User: An arginine stands beside a hydrophobic patch on the helices of FliS, a flagellar export chaperone from Planctomycetota.

The target sequence: MKGLETYQENTIITQSPGRIVVMLYDGAIKFLRYAITEMQAGNHEEKAKYMNKAEDIITELDTVLDMETGGEIAVNLRALYTFMIKNIHEGNIKKDPTKLEEVIKLLEELNQSWKAITN

The starting antibody Fv: VH: EVQLVESGGGLVQPGGSLRLSCATSGFTFSEYWMSWVRQAPGKGLVWIGEVDPDGSTTNYTPSLKDQFTISRDNAKNTLYLQMNSLRAEDTAVYYCTRLGSFDEGGSLFAMDYWGQGTLVTVSS VL: DIQMTQSPSSLSASVGDRVTITCRASQDVSRFLNWYQQKPGKAPKLLIYYASSLHSGVPSRFSGSGSGTDFTFTISSLQPEDIATYYCQQNWYGPYTFGQGTKLEIK

The predicted pose of the binder on its target:
């Protein structure tokens, strides 16, 4: 994800991203994996619980974006978070775990970049 | 009712080792990040480190990372702090803390519950 | 590491007074700034998280404000049970660092 690499460079100029971001990403990935496991086991109530927890985390990631100093990268991240939420909803409606796996992959790629620059 | 109870403190000689435990109850331990904080007598609070819900990720104050190891046993609802090569400046009350959750009604990883602490004294 | 500096280090105030404590971070910590109360011989207790959000069960006379590097904690009307040492703590960057504390006493 090339956009995050540029965000890292801009963060060196203004402020490094916080450790909280990594913790939120790890949480979202974990809950989406739990949701996939429950979906495949037919446990739809537990699946919905973990999907909601992952969506809450992605919403918090959106809330902590620094739109004033993050510029174009913050806008692009917000668009990615919107895409992730839509994929989670589609995966739930269609009972399609590949939609959740797409979100996990995006989160993992972004989190690798965050971990490289987090204290 | 959330409860965190530290144990394992006591007197230890310089260079010695000690393992602290924190027994937890009243919440789903395996869903929370946990942390250790210490306070030397009459001094302020110093963050030691943290461990994620499944135990796979740990982070430490850099000057302490070679000396302390945080772990957890989710089957026993227990957090651990292994302390090695102890020195006089490690004399402190050691607190177990829970990092609050990210969702509505949480505390965005603030230390929302604390144990009462266990005293470790490093003295010859 | 982010240095957290509280002002003042100690203060005396009368019951009913408005009390203000400030906390300055050496780097921008966004709104990830928490306030804790520690009474003598007790463990710290969370009062405020995310700069201004009251933790459950905390009386409304406590408040916090600020973002970035400059933060304020306020007790609108001091009560006798508010005698304690107060700590700010940032949890944006690891290591999560505390201020040196502010000891509050009754005149």
């Amino acid at each position: 994800m090339k956009g995050l690499e540029t965000y890292q460079e801009n963060t060196i100029i203004t402020q490094s991203p916080g450790r909280i971001v990594v913790m939120l990403y790890d949480g979202a990935i974990k809950f989406l994996r739990y949701a996939i496991t429950e979906m495949q086991a037919g446990n739809h109530e537990e699946k919905a619980k973990y999907m909601n927890k992952a969506e809450d985390i992605i919403t918090e990631l959106d809330t902590v974006l620094d739109m004033e100093t993050g510029g174009e990268i913050a806008v692009n991240l917000r668009a990615l978070y919107t895409f992730m939420i839509k994929n989670i909803h589609e995966g739930n409606i269609k009972k399609d775990p590949t939609k959740l796996e797409e979100v996990i992959k995006l989160l993992e790629e972004l989190n690798q970049s965050w971990k490289a620059i987090t204290n | 009712e959330v409860q965190l109870v530290e144990s394992g403190g006591g007197l230890v000689q310089p260079g010695g080792s000690l393992r602290l435990s924190c027994a937890t109850s009243g919440f789903t331990f395996s869903e929370y990040w946990m942390s250790w904080v210490r306070q030397a007598p009459g001094k302020g609070l110093v963050w030691i480190g943290e461990v994620d819900p499944d135990g796979s990720t740990t982070n430490y104050t850099p000057s302490l990372k070679d000396q302390f190891t945080i772990s957890r046993d989710n089957a026993k609802n227990t957090l651990y702090l292994q302390m090695n090569s102890l020195r006089a400046e490690d004399t402190a009350v050691y607190y177990c803390t829970r990092l609050g959750s990210f969702d509505e009604g949480g505390s965005l990883f603030a230390m929302d519950y604390w144990g009462q602490g266990t005293l470790v004294t490093v003295s010859s | 590491d982010i240095q957290m500096t509280q002002s003042p280090s100690s203060l005396s105030a009368s019951v009913g007074d408005r009390v203000t404590i400030t906390c300055r971070a050496s780097q921008d910590v966004s709104r990830f700034l928490n306030w804790y109360q520690q009474k003598p011989g007790k463990a710290p207790k969370l009062l405020i998280y995310y700069a201004s959000s009251l933790h459950s069960g905390v009386p409304s006379r406590f408040s916090g404000s600020g973002s970035g590097t400059d933060f304020t904690f306020t007790i609108s009307s001091l009560q006798p049970e508010d005698i304690a040492t107060y700590y700010c703590q940032q949890n944006w960057y690891g290591p999560y660092t505390f201020g040196q504390g502010t000891k509050l006493e009754i005149k």

How do they meet?

Model: All structures and outcomes here are model predictions, untested by experiment. Numbering runs sequentially along each chain; binder residues are marked heavy or light, and the rest are the target's. That arginine, R19, forms a salt bridge with heavy E50. Heavy F102 and F109, in CDR-H3, cover the patch: I20, M23, L24, F31 and I57.

User: Would one anticipate a drop in predicted binding with heavy W33→V, light D28→Y and light Y93→F?

Model: Yes, weaker binding is predicted. The original residues touch M23, Q15 and S16/P17 respectively, and light Y93 hydrogen-bonds to the S16 backbone, which phenylalanine cannot do. The variant's pose is uncertain, and the parent sequence stays.

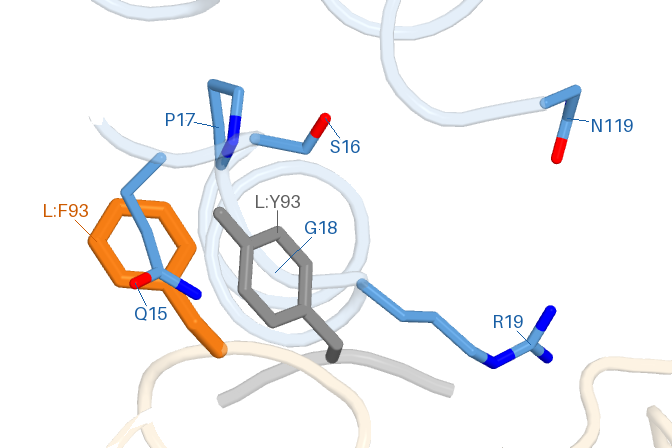
Light Y93→F near S16 and P17, with the old side chain gray, the new one orange and target residues blue. In every panel, a dashed line is a polar contact in that particular model; some don't hold up in repeat predictions, and the text doesn't count them.

User: Do heavy G106→F, light N91→M and light G94→L improve or worsen binding?

Model: They greatly improve predicted binding and are carried forward. The old residues offer little contact. In a shifted pose, heavy F106 lies against I57 and E60, light L94 rests on R19, and light M91 makes a backbone hydrogen bond to R19. Added nonpolar burial plausibly helps, though no substitution is isolated.

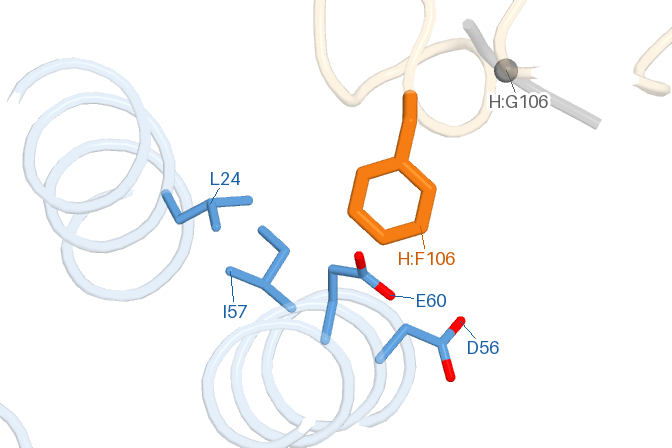
Heavy G106→F near I57 and E60.

User: Any binding benefit from heavy N59→A?

Model: None; it is a large predicted liability and is dropped. In the parent sequence this CDR-H2 asparagine only grazes R19, and the variant has no reliable pose. The contacts don't explain the loss.

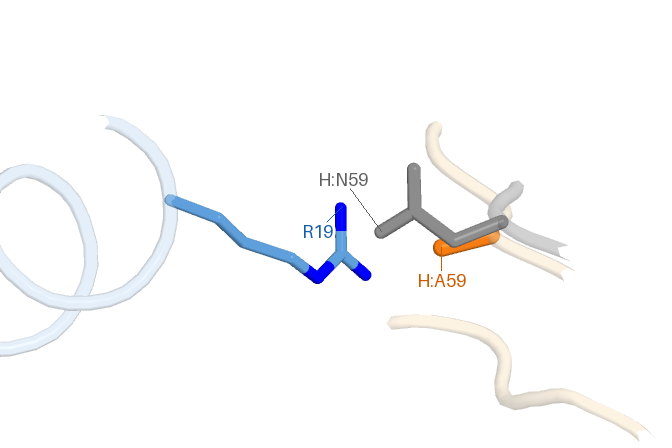
Heavy N59→A beside R19.

User: Consider heavy L108→V, heavy F109→M and light L94→Y. Do they raise, lower or preserve binding?

Model: They lower predicted binding sharply and are discarded. The shorter heavy V108 scarcely reaches M23, and heavy M109 loses L24. Light Y94 gains a hydrogen bond to R19, but light M91, W92 and Y96 lose theirs.

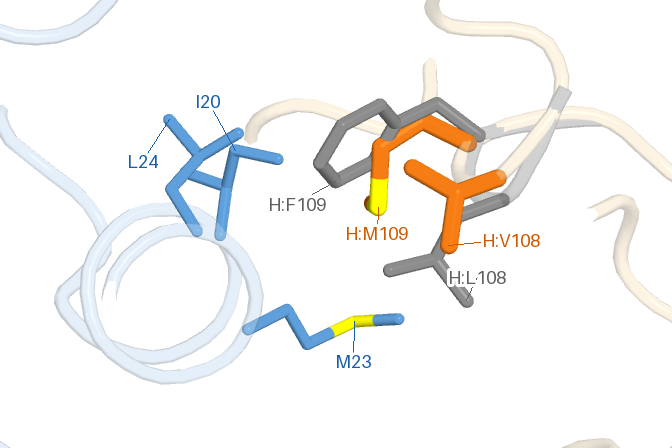
Heavy F109→M and L108→V near I20, M23 and L24.

User: Could heavy D52→N, heavy F102→W and light S30→L boost binding?

Model: No, they are expected to reduce it greatly, so the parent sequence stands. Of the original residues, only heavy F102 makes steady contact, nestling among M23, L24, G27, F31 and I57. Tryptophan may be too bulky there, but no dependable pose confirms this.

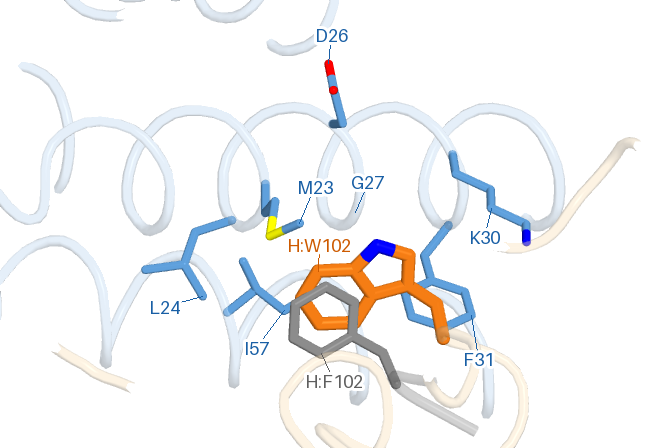
Heavy F102→W among M23, L24, G27, F31 and I57.

User: What is your best estimate for light F32→Y?

Model: It strengthens binding, by this estimate, and joins the parent sequence. The CDR-L1 ring keeps its contact with I20 and now also meets and hydrogen-bonds to E60. The added hydroxyl seems well suited to this boundary between nonpolar and acidic surface.

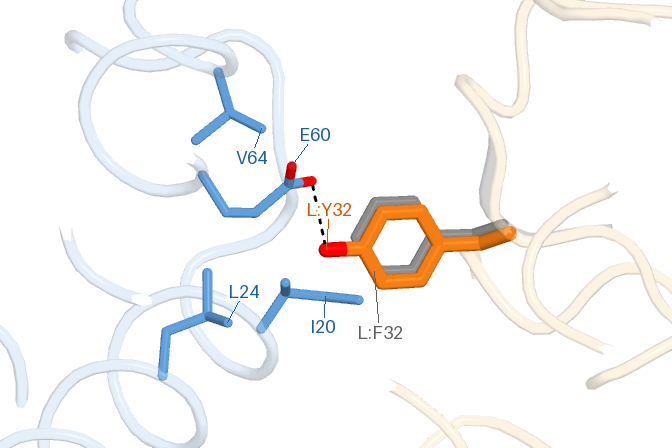
Light F32→Y near I20 and E60.

User: Would one anticipate a drop in predicted binding with heavy F102→Y?

Model: Yes, much weaker binding is predicted, so phenylalanine stays. Tyrosine keeps G27 and F31 but loses M23, L24 and I57. Its hydroxyl probably fits poorly in this nonpolar hollow, where burying a polar group is costly.

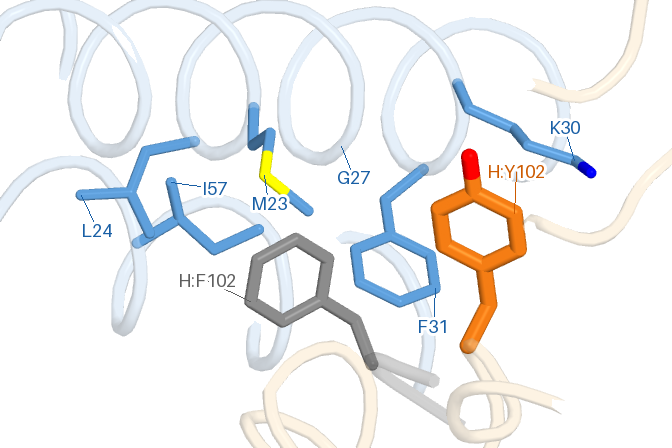
Heavy F102→Y among M23, L24, G27, F31 and I57.

User: Do heavy L108→Q, light Y50→G and light Y96→D improve or worsen binding?

Model: They markedly worsen predicted binding and are left behind. Heavy Q108 lets go of M23, and light G50 forfeits the tyrosine's packing and hydrogen bond with E60. Light D96 turns a hydrogen bond with R19 into a salt bridge, apparently too little compensation.

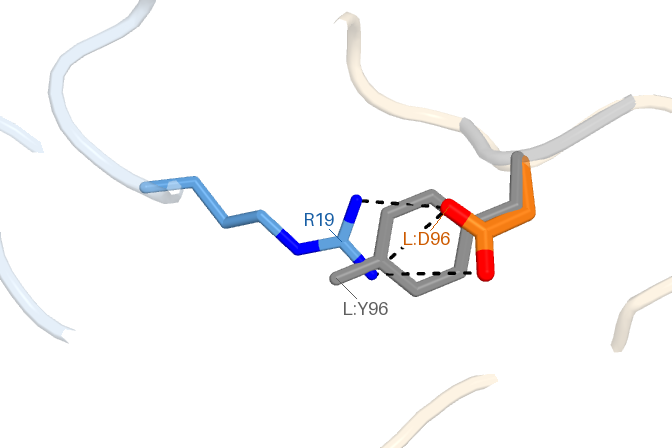
Light Y96→D beside R19, with the old binder laid onto the new pose.

User: Any benefit from heavy F102→L, light Y32→L and light Y96→W?

Model: None; they are a severe predicted liability and are not kept. They remove the ring in the hollow and the hydroxyls that bond to E60 and R19. With the pose unresolved, the blame cannot be divided.

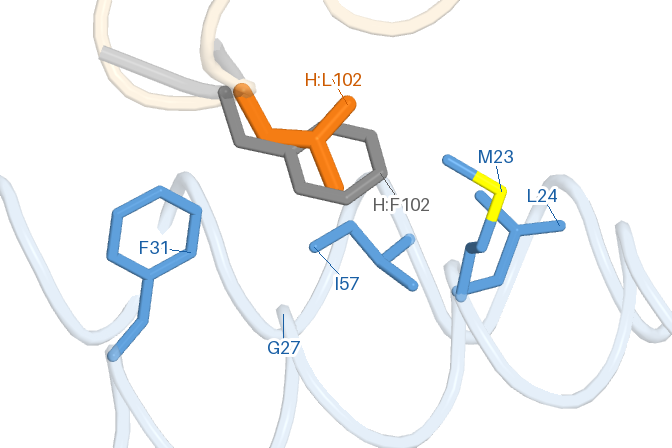
Heavy F102→L near M23, L24, F31 and I57.

User: Consider heavy L108→I, light Y93→W and light Y96→V. What happens to binding?

Model: They raise predicted binding, giving a new parent sequence. Heavy I108 retains M23, and light W93 retains P17. Light V96 gives up the hydrogen bond to R19, as does the light W92 backbone, while heavy E50 regains its salt bridge there. The smaller valine may make room for that pairing, but this step doesn't isolate it.

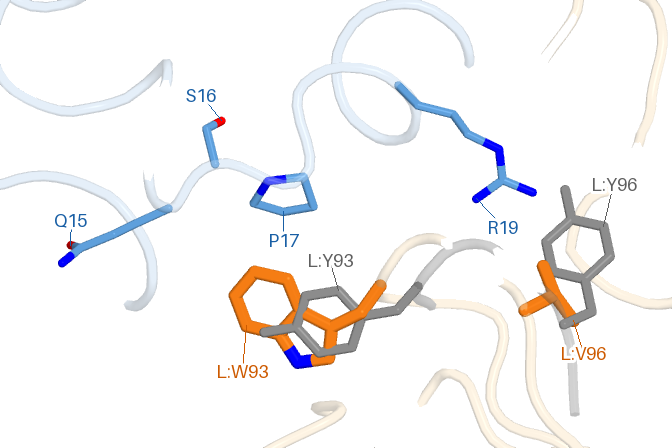
Light Y93→W and Y96→V near P17 and R19.

User: Could heavy L99→D, heavy F102→V and light L94→F boost binding?

Model: No, they are expected to cut it drastically, and the parent sequence holds. The binder sits differently: heavy D99 loses a faint contact with M23, heavy V102 leaves the hollow, and light F94 meets the target's Y34 instead of R19.

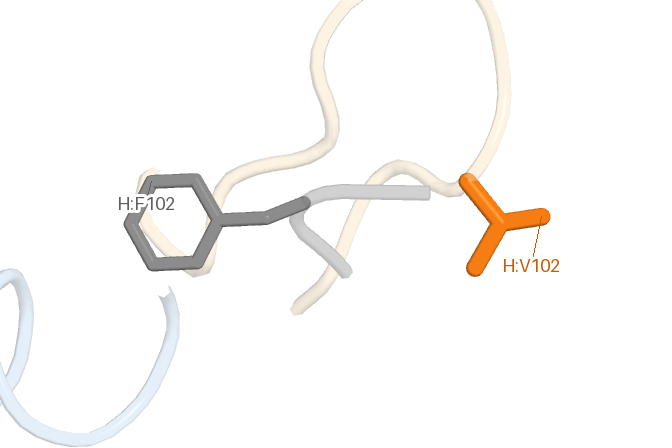
Heavy F102→V, with the old binder laid onto the new pose and no target residue close enough to draw.

User: What is your best estimate for light S30→N?

Model: It preserves binding, by this estimate, and serine stays. Serine makes no steady contact and asparagine merely brushes E60 and V64, suggesting a peripheral position.

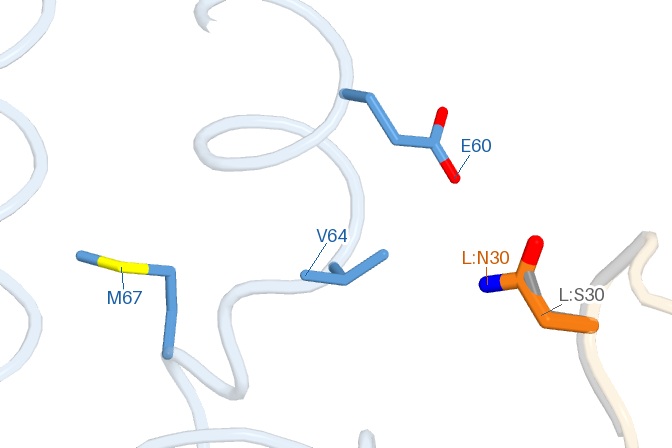
Light S30→N near E60 and V64.

User: Would one anticipate a drop in predicted binding with heavy F102→L, light W92→F and light L94→D?

Model: Yes, weaker binding is predicted, so none is adopted. Heavy L102 holds F31 and I57 but loses M23, L24 and G27, and light F92 trades I20 for M67. New salt bridges, from light D94 to R19 and heavy D103 to K30, seemingly cannot offset the thinner packing.

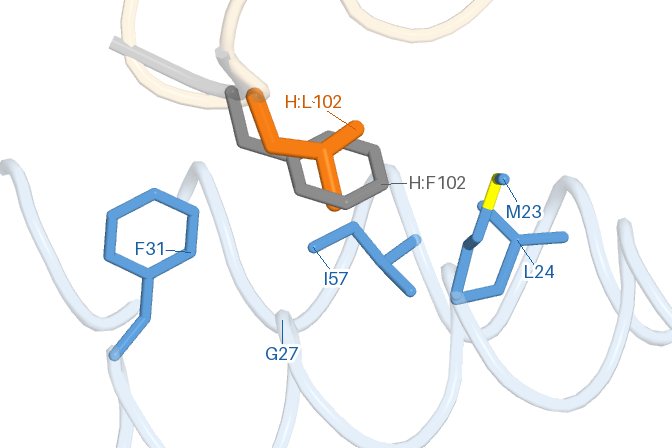
Heavy F102→L near M23, L24, G27, F31 and I57.

User: Do heavy F109→V, light M91→T and light W92→Y improve or worsen binding?

Model: They worsen predicted binding greatly and are set aside. In a shifted pose, heavy V109 keeps only M23, while light Y92 leaves I20 and V64 and bonds to the Q15 backbone. Light T91 retains the backbone bond to R19. Uncovering the hydrophobic patch is a plausible cause.

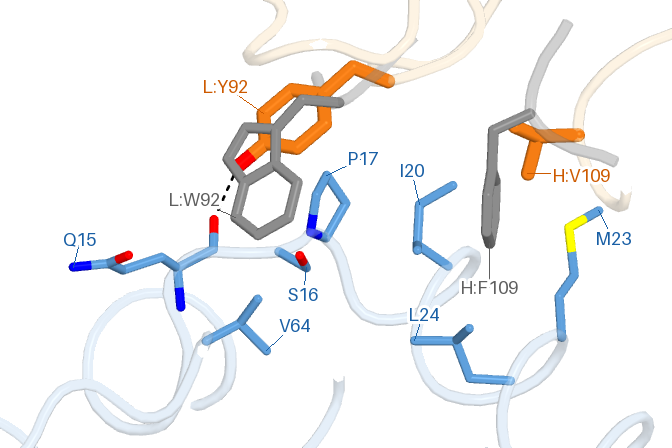
Light W92→Y and heavy F109→V near Q15, I20, M23, L24 and V64.

User: Any benefit from heavy I108→F, light D28→K and light S30→A?

Model: None; they are a predicted liability, leaving the parent sequence unchanged. Neither light position makes steady contact, before or after. Heavy F108 still touches M23, but heavy F102 no longer does, possibly through crowding.

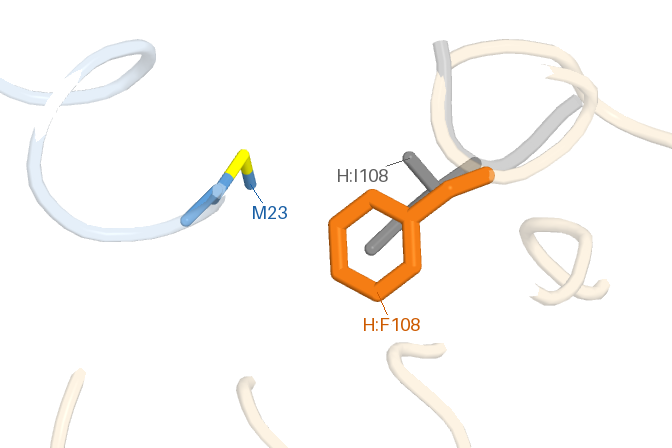
Heavy I108→F beside M23.

User: Consider heavy F109→M alone. Does it raise, lower or preserve binding?

Model: It lowers predicted binding and is not retained. Methionine keeps I20 and M23 but loses L24, as both earlier replacements here do. A broad ring appears to span this surface better.

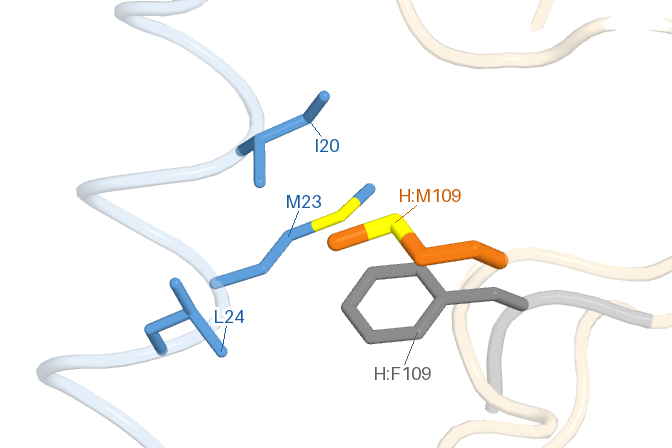
Heavy F109→M near I20, M23 and L24.

User: Which design is best overall?

Model: The one carrying heavy G106→F and L108→I with light F32→Y, N91→M, Y93→W, G94→L and Y96→V. It is predicted to bind far better than the start, with a confidently modelled interface.

Its sequence: VH: EVQLVESGGGLVQPGGSLRLSCATSGFTFSEYWMSWVRQAPGKGLVWIGEVDPDGSTTNYTPSLKDQFTISRDNAKNTLYLQMNSLRAEDTAVYYCTRLGSFDEGFSIFAMDYWGQGTLVTVSS VL: DIQMTQSPSSLSASVGDRVTITCRASQDVSRYLNWYQQKPGKAPKLLIYYASSLHSGVPSRFSGSGSGTDFTFTISSLQPEDIATYYCQQMWWLPVTFGQGTKLEIK

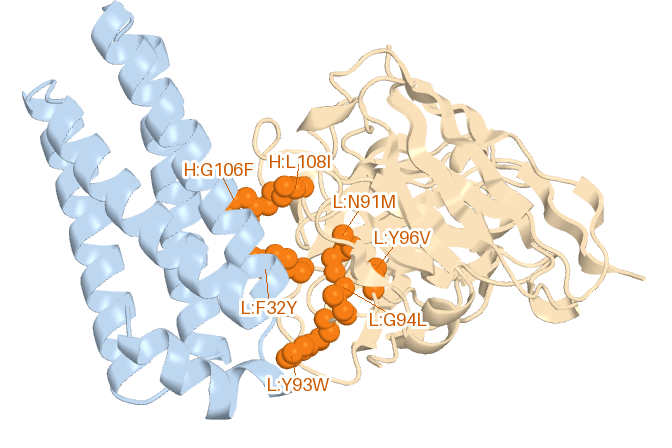
The whole final complex, target pale blue and binder pale orange, with side chains that differ from the start as orange spheres.

User: What does this target want from a binder?

Model: The predictions favor a well-fitted nonpolar core: phenylalanine at heavy 102 in the hollow, at heavy 109 across I20, M23 and L24, and at heavy 106 against I57 and E60. Heavy W33 and I108 cover M23, while light W92 and W93 cover P17. At the edges, E60 takes hydrogen bonds from light Y32 and Y50, and R19 takes a salt bridge from heavy E50, a backbone bond from light M91 and packing from light L94.

They argue against a hydroxyl at heavy 102, methionine at heavy 109 and alanine at heavy 59. Less directly, they also disfavor resizing heavy 102 or trading hydrophobic coverage for extra salt bridges.